Our target is a phage head-tail adaptor from an unclassified Bacillus.

Target sequence: MSYQDLLTDRCAVYHLVENQEAGSFGVPGETAYSYPVLSDLQNVSCLFAKESTKVVKEEPGVEIVQSFRVHFLINTDVRFNDKIVLNGTSYRLEIPRNIRGHHIEVTAIRNDLI

Starting antibody Fv, with the heavy and light chains each numbered sequentially: VH: EVQLQQSGPELVKPGASVKISCKASGYIFTGHAINWVKQSHGKSLEWIGNIQGPNDFTSYNQKFKGKATLTVDKSSTTAYMELRSLTSEDSAVYYCTRRDRRVQTPAYWGQGTTLTVSS VL: DIVMTQSHKFMSTSVGDRVSITCKASQDIDNYLAWYQQKPGQSPKLLIYSASNRYTGVPDRFTGSGSGTDFTFTISSVQAEDLAVYYCQQYYQYPLTFGGGTKLEIK

Co-folded model of the target and the binder:
Amino acid sequence: MSYQDLLTDRCAVYHLVENQEAGSFGVPGETAYSYPVLSDLQNVSCLFAKESTKVVKEEPGVEIVQSFRVHFLINTDVRFNDKIVLNGTSYRLEIPRNIRGHHIEVTAIRNDLI
Amino acid sequence: EVQLQQSGPELVKPGASVKISCKASGYIFTGHAINWVKQSHGKSLEWIGNIQGPNDFTSYNQKFKGKATLTVDKSSTTAYMELRSLTSEDSAVYYCTRRDRRVQTPAYWGQGTTLTVSS
Amino acid sequence: DIVMTQSHKFMSTSVGDRVSITCKASQDIDNYLAWYQQKPGQSPKLLIYSASNRYTGVPDRFTGSGSGTDFTFTISSVQAEDLAVYYCQQYYQYPLTFGGGTKLEIK
């Protein structure tokens, strides 16, 4: 059984796009950030492993942040601030770590809290 | 400089198959999908599908499922499209194209490959 | 599939004139609309993306506008080298789809 066989989840990957908007006379343009409507990568092999849940707000209600340690194949083009989607749920990636040239691990933080 | 170099023109008989190549250079090949587009004479452009580099995942326009098969050879940074069971309706110019990541739509185009299916 | 409609297949104009080409999407595509120029014997060339943004190296005379379902491509002062077919294309969802094209002829 190869490491690739352990990566049973399939996600879509969206890279954050930086656009410089045109300025007006005497006012510089602003930097805009967005994700593409069509993913940059589809059907990417991954494994959502170790889940973590943290309470981050207590007033006026409770806000819960869910995150996962996600594994990818070594040559997977995942980046800091990528959005990934698994089973309809969006996550934002922290800084990916190359693990000894063998695979990539990254924390994925849930974007669409309820 | 991103370049997509396609194979030359093809003249084939009905019922045959053809394989059109698209050699990519000037970028990390596995970082981007290659799209294929058909342009029939005097008609608009039709998206056939795409193939992404790292996992060879393909997406097809439903119209071209069963007609087109997309593959890649990562070692030669070449994408291929095979068209099977050719008819005169397959006579067209075929383009490979890659989207520009910043603008998110096709921006780099091959020179086109003319396919003529002669009865 | 999203159908892209260019109501005019053919338009004649003169050098220096302003010309506008329209494109209508069969559903709301926000601003995920591109315009391409294709000269005889050449590959399509991207001119406009996100409905109104010029691609790198595209002259200022080429502009785009609109959102949702109705889009317009304008050449503010037509040049002789603008003889081409112009296509709109949506990239809101797969399959990517193109308009039927508008051929611009220079009198």

The structures and binding effects we discuss are all computed, and it would take experiments to confirm them.

## Light p.Tyr32His

We begin in CDR-L1, where light Tyr32 rests against the target's Val37, and make p.Tyr32His. The mutant ranks about level with the starting design, which remains our baseline, the best design so far. Histidine still meets Val37, so its smaller ring seems able to do the same job.

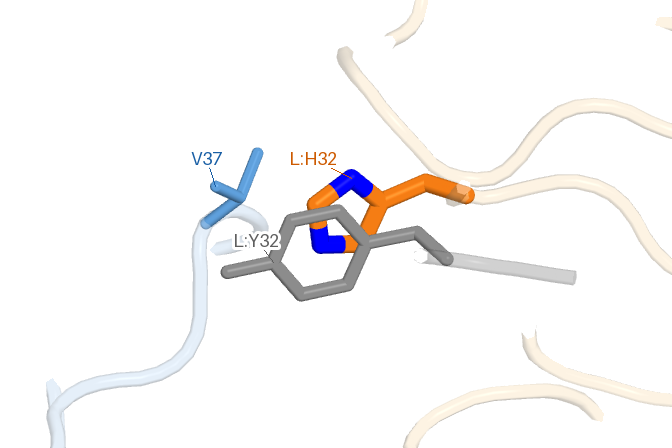
Light p.Tyr32His beside target Val37, with the old side chain in gray, the new one in orange and the target in blue. Here and below, any dashes link polar atoms that lie close in one sampled model; a bond that most other predictions lack is treated as absent in the text.

## Heavy p.Asn55Asp

Heavy Asn55, in CDR-H2, hydrogen-bonds to the target backbone at Gln42 and Asn43. With p.Asn55Asp, the modelled interaction gets weaker, and we keep asparagine. No reliable pose emerges, so we can only reason from chemistry: aspartate has a similar shape but lacks the amide's hydrogen-bond donor, and its charge may sit poorly near backbone carbonyls.

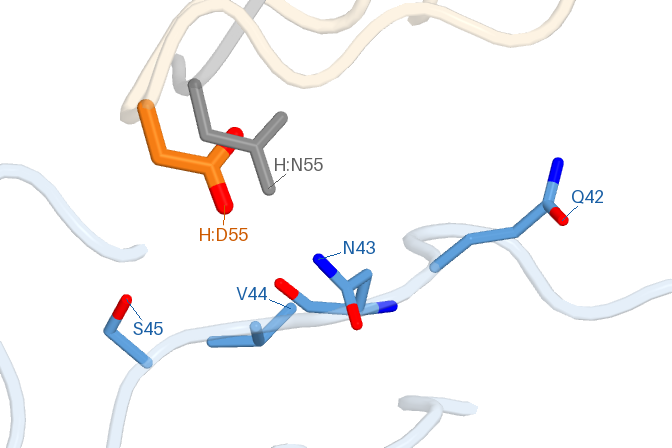
Heavy p.Asn55Asp with target Gln42, Asn43, Val44 and Ser45.

## Light p.Tyr32Phe

Back at light Tyr32, which contacts target Val37, p.Tyr32Phe removes just the hydroxyl. This mutant scores far below the baseline and is dropped. The antibody cannot be placed on the target with confidence. Phenylalanine should be comfortable against a valine, so the original contact doesn't explain the loss.

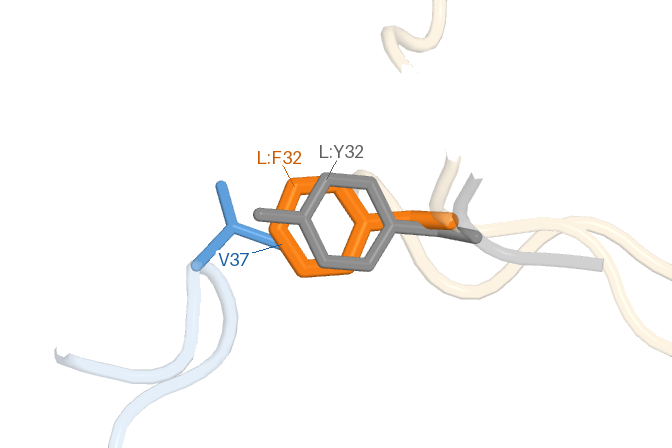
Light p.Tyr32Phe next to target Val37.

## Heavy p.Arg99Tyr

In CDR-H3, heavy Arg99 hydrogen-bonds to the backbone of target Leu38 and forms a salt bridge with target Asp40. We try p.Arg99Tyr, and the mutant ranks far lower, so arginine stays. There is no dependable structure to inspect, but a neutral, rigid ring probably cannot reproduce the bonds made by arginine's charged tip.

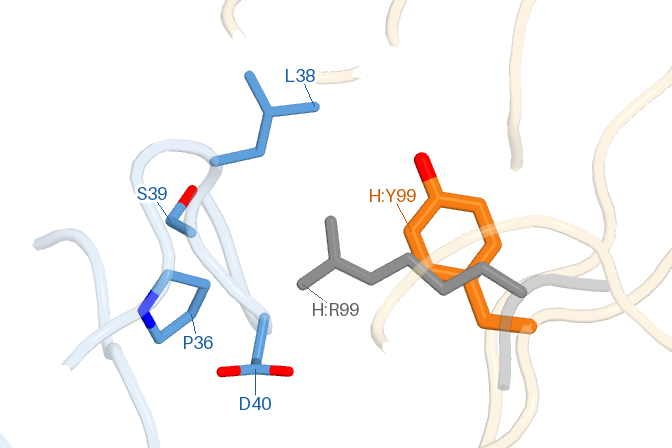
Heavy p.Arg99Tyr with target Pro36, Leu38, Ser39 and Asp40.

## Heavy p.Gly31His

Heavy Gly31, in CDR-H1, only grazes target Asp77. When p.Gly31His gives it a side chain, the modelled interaction gets stronger, and this mutant becomes the baseline. The histidine lies against Asp77 and hydrogen-bonds to it. The likely benefit is that it reaches an acidic group to which glycine has little to offer.

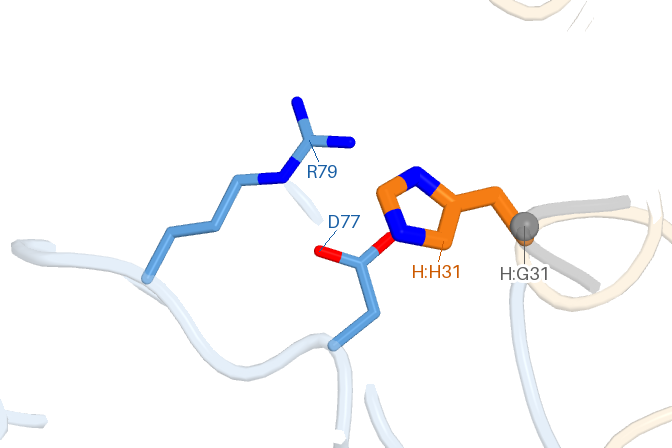
Heavy p.Gly31His near target Asp77 and Arg79.

## Heavy p.Arg99Ile

In our new baseline, heavy Arg99 still bonds to the backbone of target Leu38, though the salt bridge no longer appears. The p.Arg99Ile mutant scores below it, and we leave this mutation behind.

Isoleucine makes no lasting contact, and the surrounding interface shifts. Heavy His31 loses its hold on target Asp77, while heavy Gln52 trades its bond to the target's Gln42 backbone for one to Asp77. Heavy Asn55 gains a bond to the backbone of target Ile74, and heavy Phe57 meets target Val44. These gains apparently cannot make up for the lost contacts.

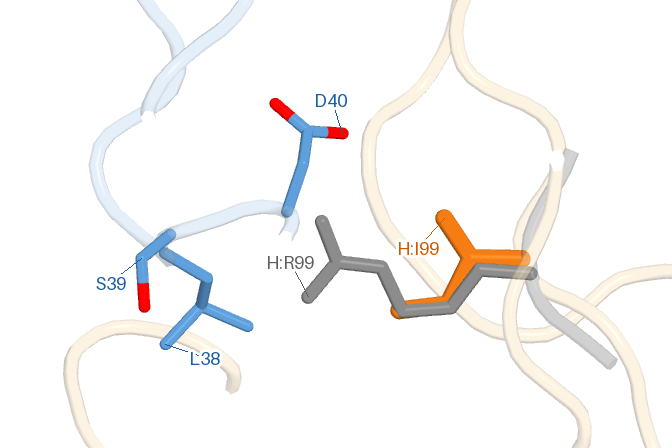
Heavy p.Arg99Ile with target Leu38, Ser39 and Asp40.

## Light p.Tyr91Val

Light Tyr91, in CDR-L3, makes only glancing contact with target Val37 and Leu38. After p.Tyr91Val, the design ranks lower, so we retain tyrosine. Valine brushes the same residues, which leaves the result unexplained by target contacts. Perhaps the larger ring helps support the antibody's own loops.

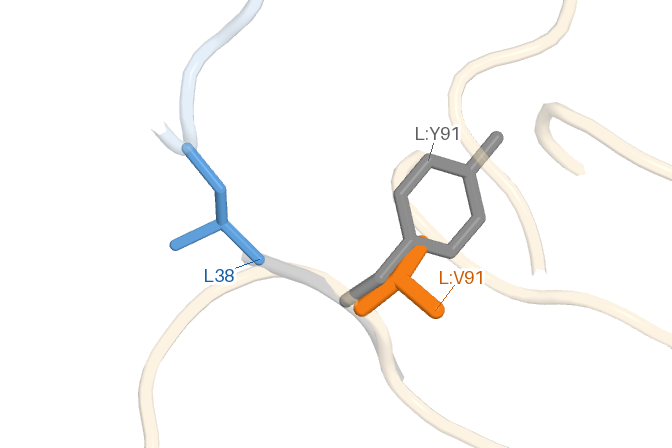
Light p.Tyr91Val beside target Leu38.

## Heavy p.Pro54Leu

Now consider heavy Pro54 in CDR-H2, which scarcely reaches target Leu41. The mutation is p.Pro54Leu. The modelled interaction gets much stronger, and we carry leucine forward alongside heavy His31.

Leu54 nestles against target Val44, Asn75 and Thr76, and elsewhere heavy Arg101 gains contact with target Arg79. Leucine's branched side chain plausibly covers the valine and the carbon atoms of its polar neighbours, a surface that proline leaves open. Releasing proline's constraint on the backbone may also help.

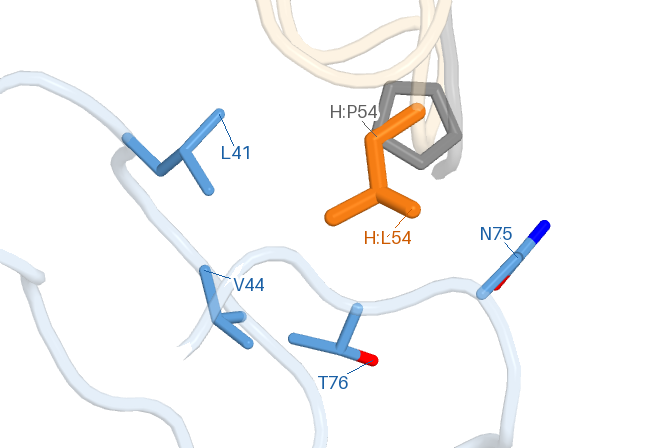
Heavy p.Pro54Leu among target Leu41, Val44, Asn75 and Thr76.

## Light p.Tyr32Phe revisited

Light Tyr32 still leans on target Val37, and we repeat p.Tyr32Phe with heavy His31 and Leu54 in place. This time the ranking hardly moves, and the baseline keeps tyrosine. Phenylalanine preserves the Val37 contact, although heavy Gln104 loses a hydrogen bond to target Asp40. So the hydroxyl is not always needed in these predictions; the added heavy-chain contacts may make the pose more tolerant.

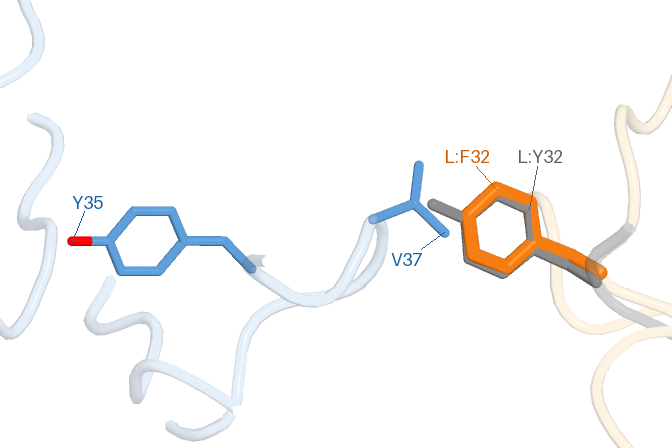
Light p.Tyr32Phe with target Tyr35 and Val37.

## Light p.Asn53Leu

Light Asn53, in CDR-L2, has no consistent partner on the target. With p.Asn53Leu, the mutant scores about even with the baseline and is not adopted. Leucine just skims target Gln20, and the bond from heavy Gln104 to target Asp40 disappears. A hydrophobic side chain presumably gains little when it buries so little surface.

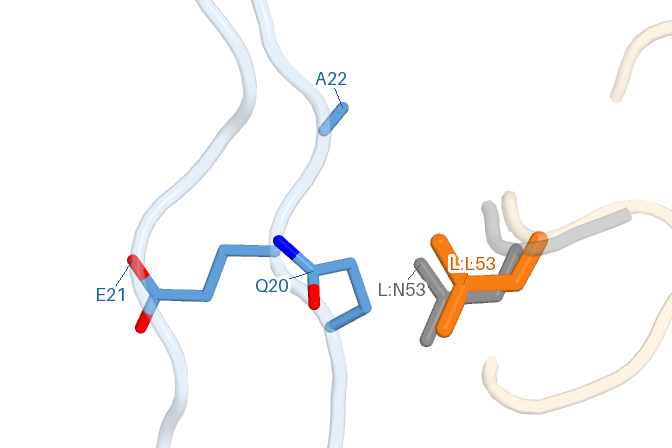
Light p.Asn53Leu near target Gln20, Glu21 and Ala22.

## Heavy p.Arg99Pro

Heavy Arg99 now hydrogen-bonds to the target backbone at Leu38 and Ser39. We introduce p.Arg99Pro, and the modelled interaction gets weaker, so the baseline stands.

Proline finds no stable contact. Heavy His31 loses its bond to target Asp77, and heavy Arg101 leaves target His15. Meanwhile, heavy Thr30 meets target Asn75 and bonds to its backbone, and the Arg101 backbone bonds to target Arg79. Proline has no donor to replace arginine's, and it may also reshape the loop.

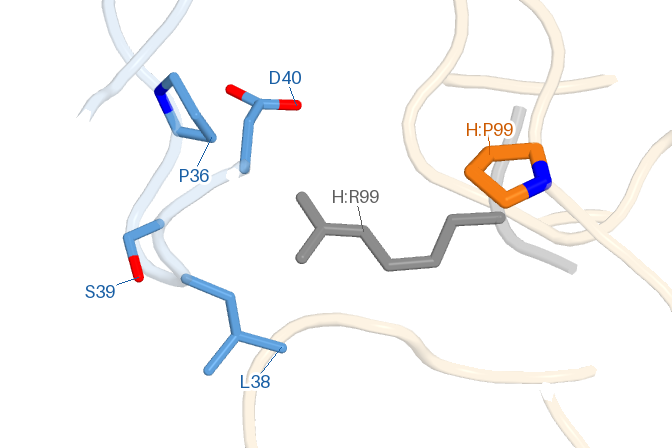
Heavy p.Arg99Pro with target Pro36, Leu38, Ser39 and Asp40.

## Heavy p.Arg102Asn

Further along CDR-H3, heavy Arg102 lightly brushes target Val17 and Glu18. The mutation p.Arg102Asn leaves the ranking essentially unchanged, and we don't carry it forward. Asparagine makes similarly faint contact with target Val17 and Asn19, suggesting that neither length nor positive charge matters much at this edge.

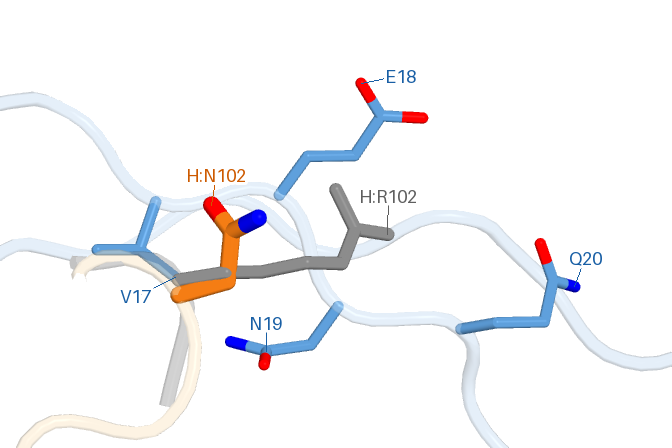
Heavy p.Arg102Asn beside target Val17, Glu18, Asn19 and Gln20.

## Heavy p.Arg101Lys

Its neighbour, heavy Arg101, lies against target His15 and Arg79, close to the latter's positive charge. What does p.Arg101Lys do? The mutant scores about the same as the baseline, so arginine remains.

Lysine keeps the His15 contact, adds a hydrogen bond to it and forms a salt bridge with target Asp77. Heavy Thr30 also bonds to the backbone of target Asn75. But the packing against Arg79 is gone while the like charges stay close, so gains and losses may cancel.

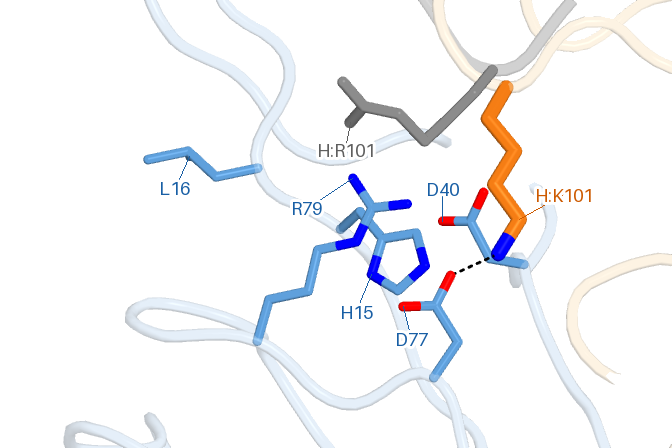
Heavy p.Arg101Lys among target His15, Leu16, Asp40, Asp77 and Arg79.

## Light p.Arg54Asn

In CDR-L2, light Arg54 makes no sustained contact with the target. After p.Arg54Asn, the modelled interaction is much as before, and we stay with the baseline. Asparagine doesn't engage the target either, probably because this position lies outside the working interface.

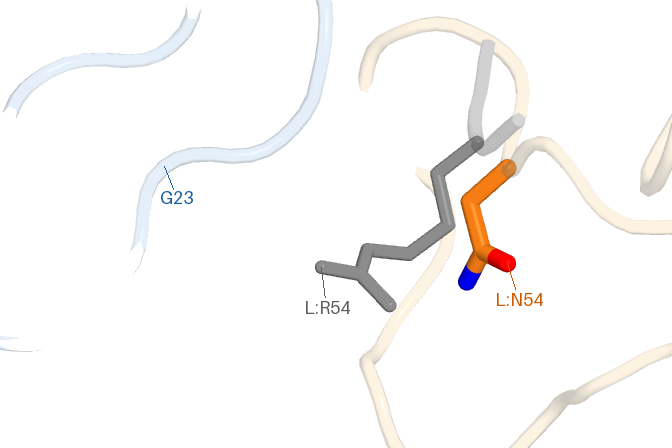
Light p.Arg54Asn with target Gly23.

## Heavy p.His31Tyr

We return to heavy His31, which rests on target Asp77 and hydrogen-bonds to it, and make p.His31Tyr. The two designs rank about equally, and histidine stays. Tyrosine keeps the packing without that bond, while heavy Thr30 gains a bond to the backbone of target Asn75. Either a ring against Asp77 supplies most of the benefit, or the neighbouring bond compensates; we cannot separate these readings.

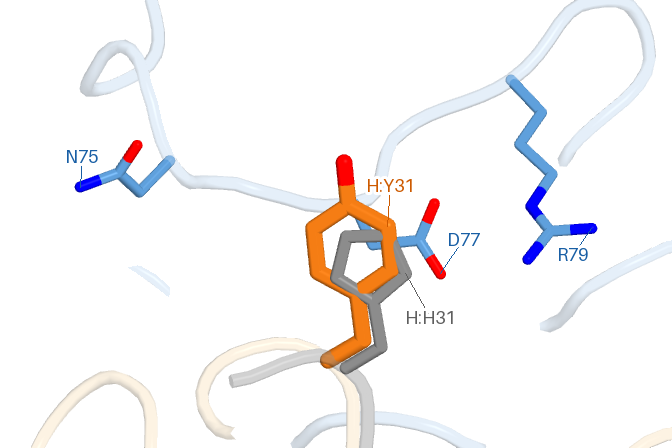
Heavy p.His31Tyr near target Asn75, Asp77 and Arg79.

## Heavy p.Arg99Ser

With p.Arg99Ser, a small polar residue replaces the heavy-chain arginine that bonds to the backbone of target Leu38 and Ser39. The mutant ranks lower and is set aside. Serine holds no steady contact, and heavy Arg101 comes away from target His15. New bonds from heavy Thr30 to the target's Asn75 backbone and from heavy Ser59 to target Gln42 do not rescue it. Serine can donate a hydrogen bond, but it is probably too short to deliver one here.

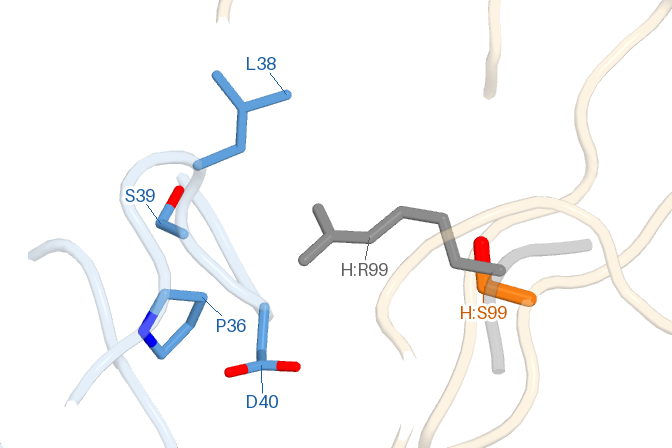
Heavy p.Arg99Ser with target Pro36, Leu38, Ser39 and Asp40.

## What the predictions favor

Our best design carries heavy p.Gly31His/p.Pro54Leu. It ranks far higher than the starting antibody, and its interface is predicted with confidence.

Final sequence: VH: EVQLQQSGPELVKPGASVKISCKASGYIFTHHAINWVKQSHGKSLEWIGNIQGLNDFTSYNQKFKGKATLTVDKSSTTAYMELRSLTSEDSAVYYCTRRDRRVQTPAYWGQGTTLTVSS VL: DIVMTQSHKFMSTSVGDRVSITCKASQDIDNYLAWYQQKPGQSPKLLIYSASNRYTGVPDRFTGSGSGTDFTFTISSVQAEDLAVYYCQQYYQYPLTFGGGTKLEIK

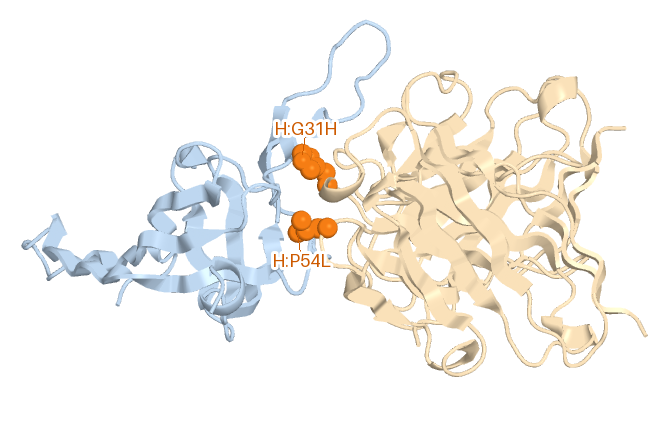
The whole final complex, with the target in pale blue, the antibody in pale orange and the side chains of heavy p.Gly31His/p.Pro54Leu as orange spheres.

So what does this target want? The predictions favor a hydrophobic side chain such as leucine at heavy 54, covering target Val44, Asn75 and Thr76, and a ring, histidine or tyrosine, at heavy 31 against target Asp77. They also favor donors that reach the target's backbone: heavy Arg99 at Leu38 and Ser39, and heavy Asn55 at Gln42 and Asn43.

Around these, heavy Gln52 and Phe57 cover target Leu41 through Asn43, and heavy Gln104 meets target Pro36 and Asp40, though none is tested by mutation. At heavy 101, arginine and lysine serve about equally against target His15. Light Tyr32, Tyr92 and Tyr94 supply aromatic surfaces for target Val37 and Leu38.

The predictions argue against replacing heavy Arg99, putting aspartate at heavy 55 or shrinking light Tyr91 to valine, and phenylalanine at light 32 is tolerated only in the improved background. Mutations at heavy 102 and light 53 and 54 make little difference. The predicted gains come from keeping the bonds to the target's backbone while extending small residues onto the surface beside them.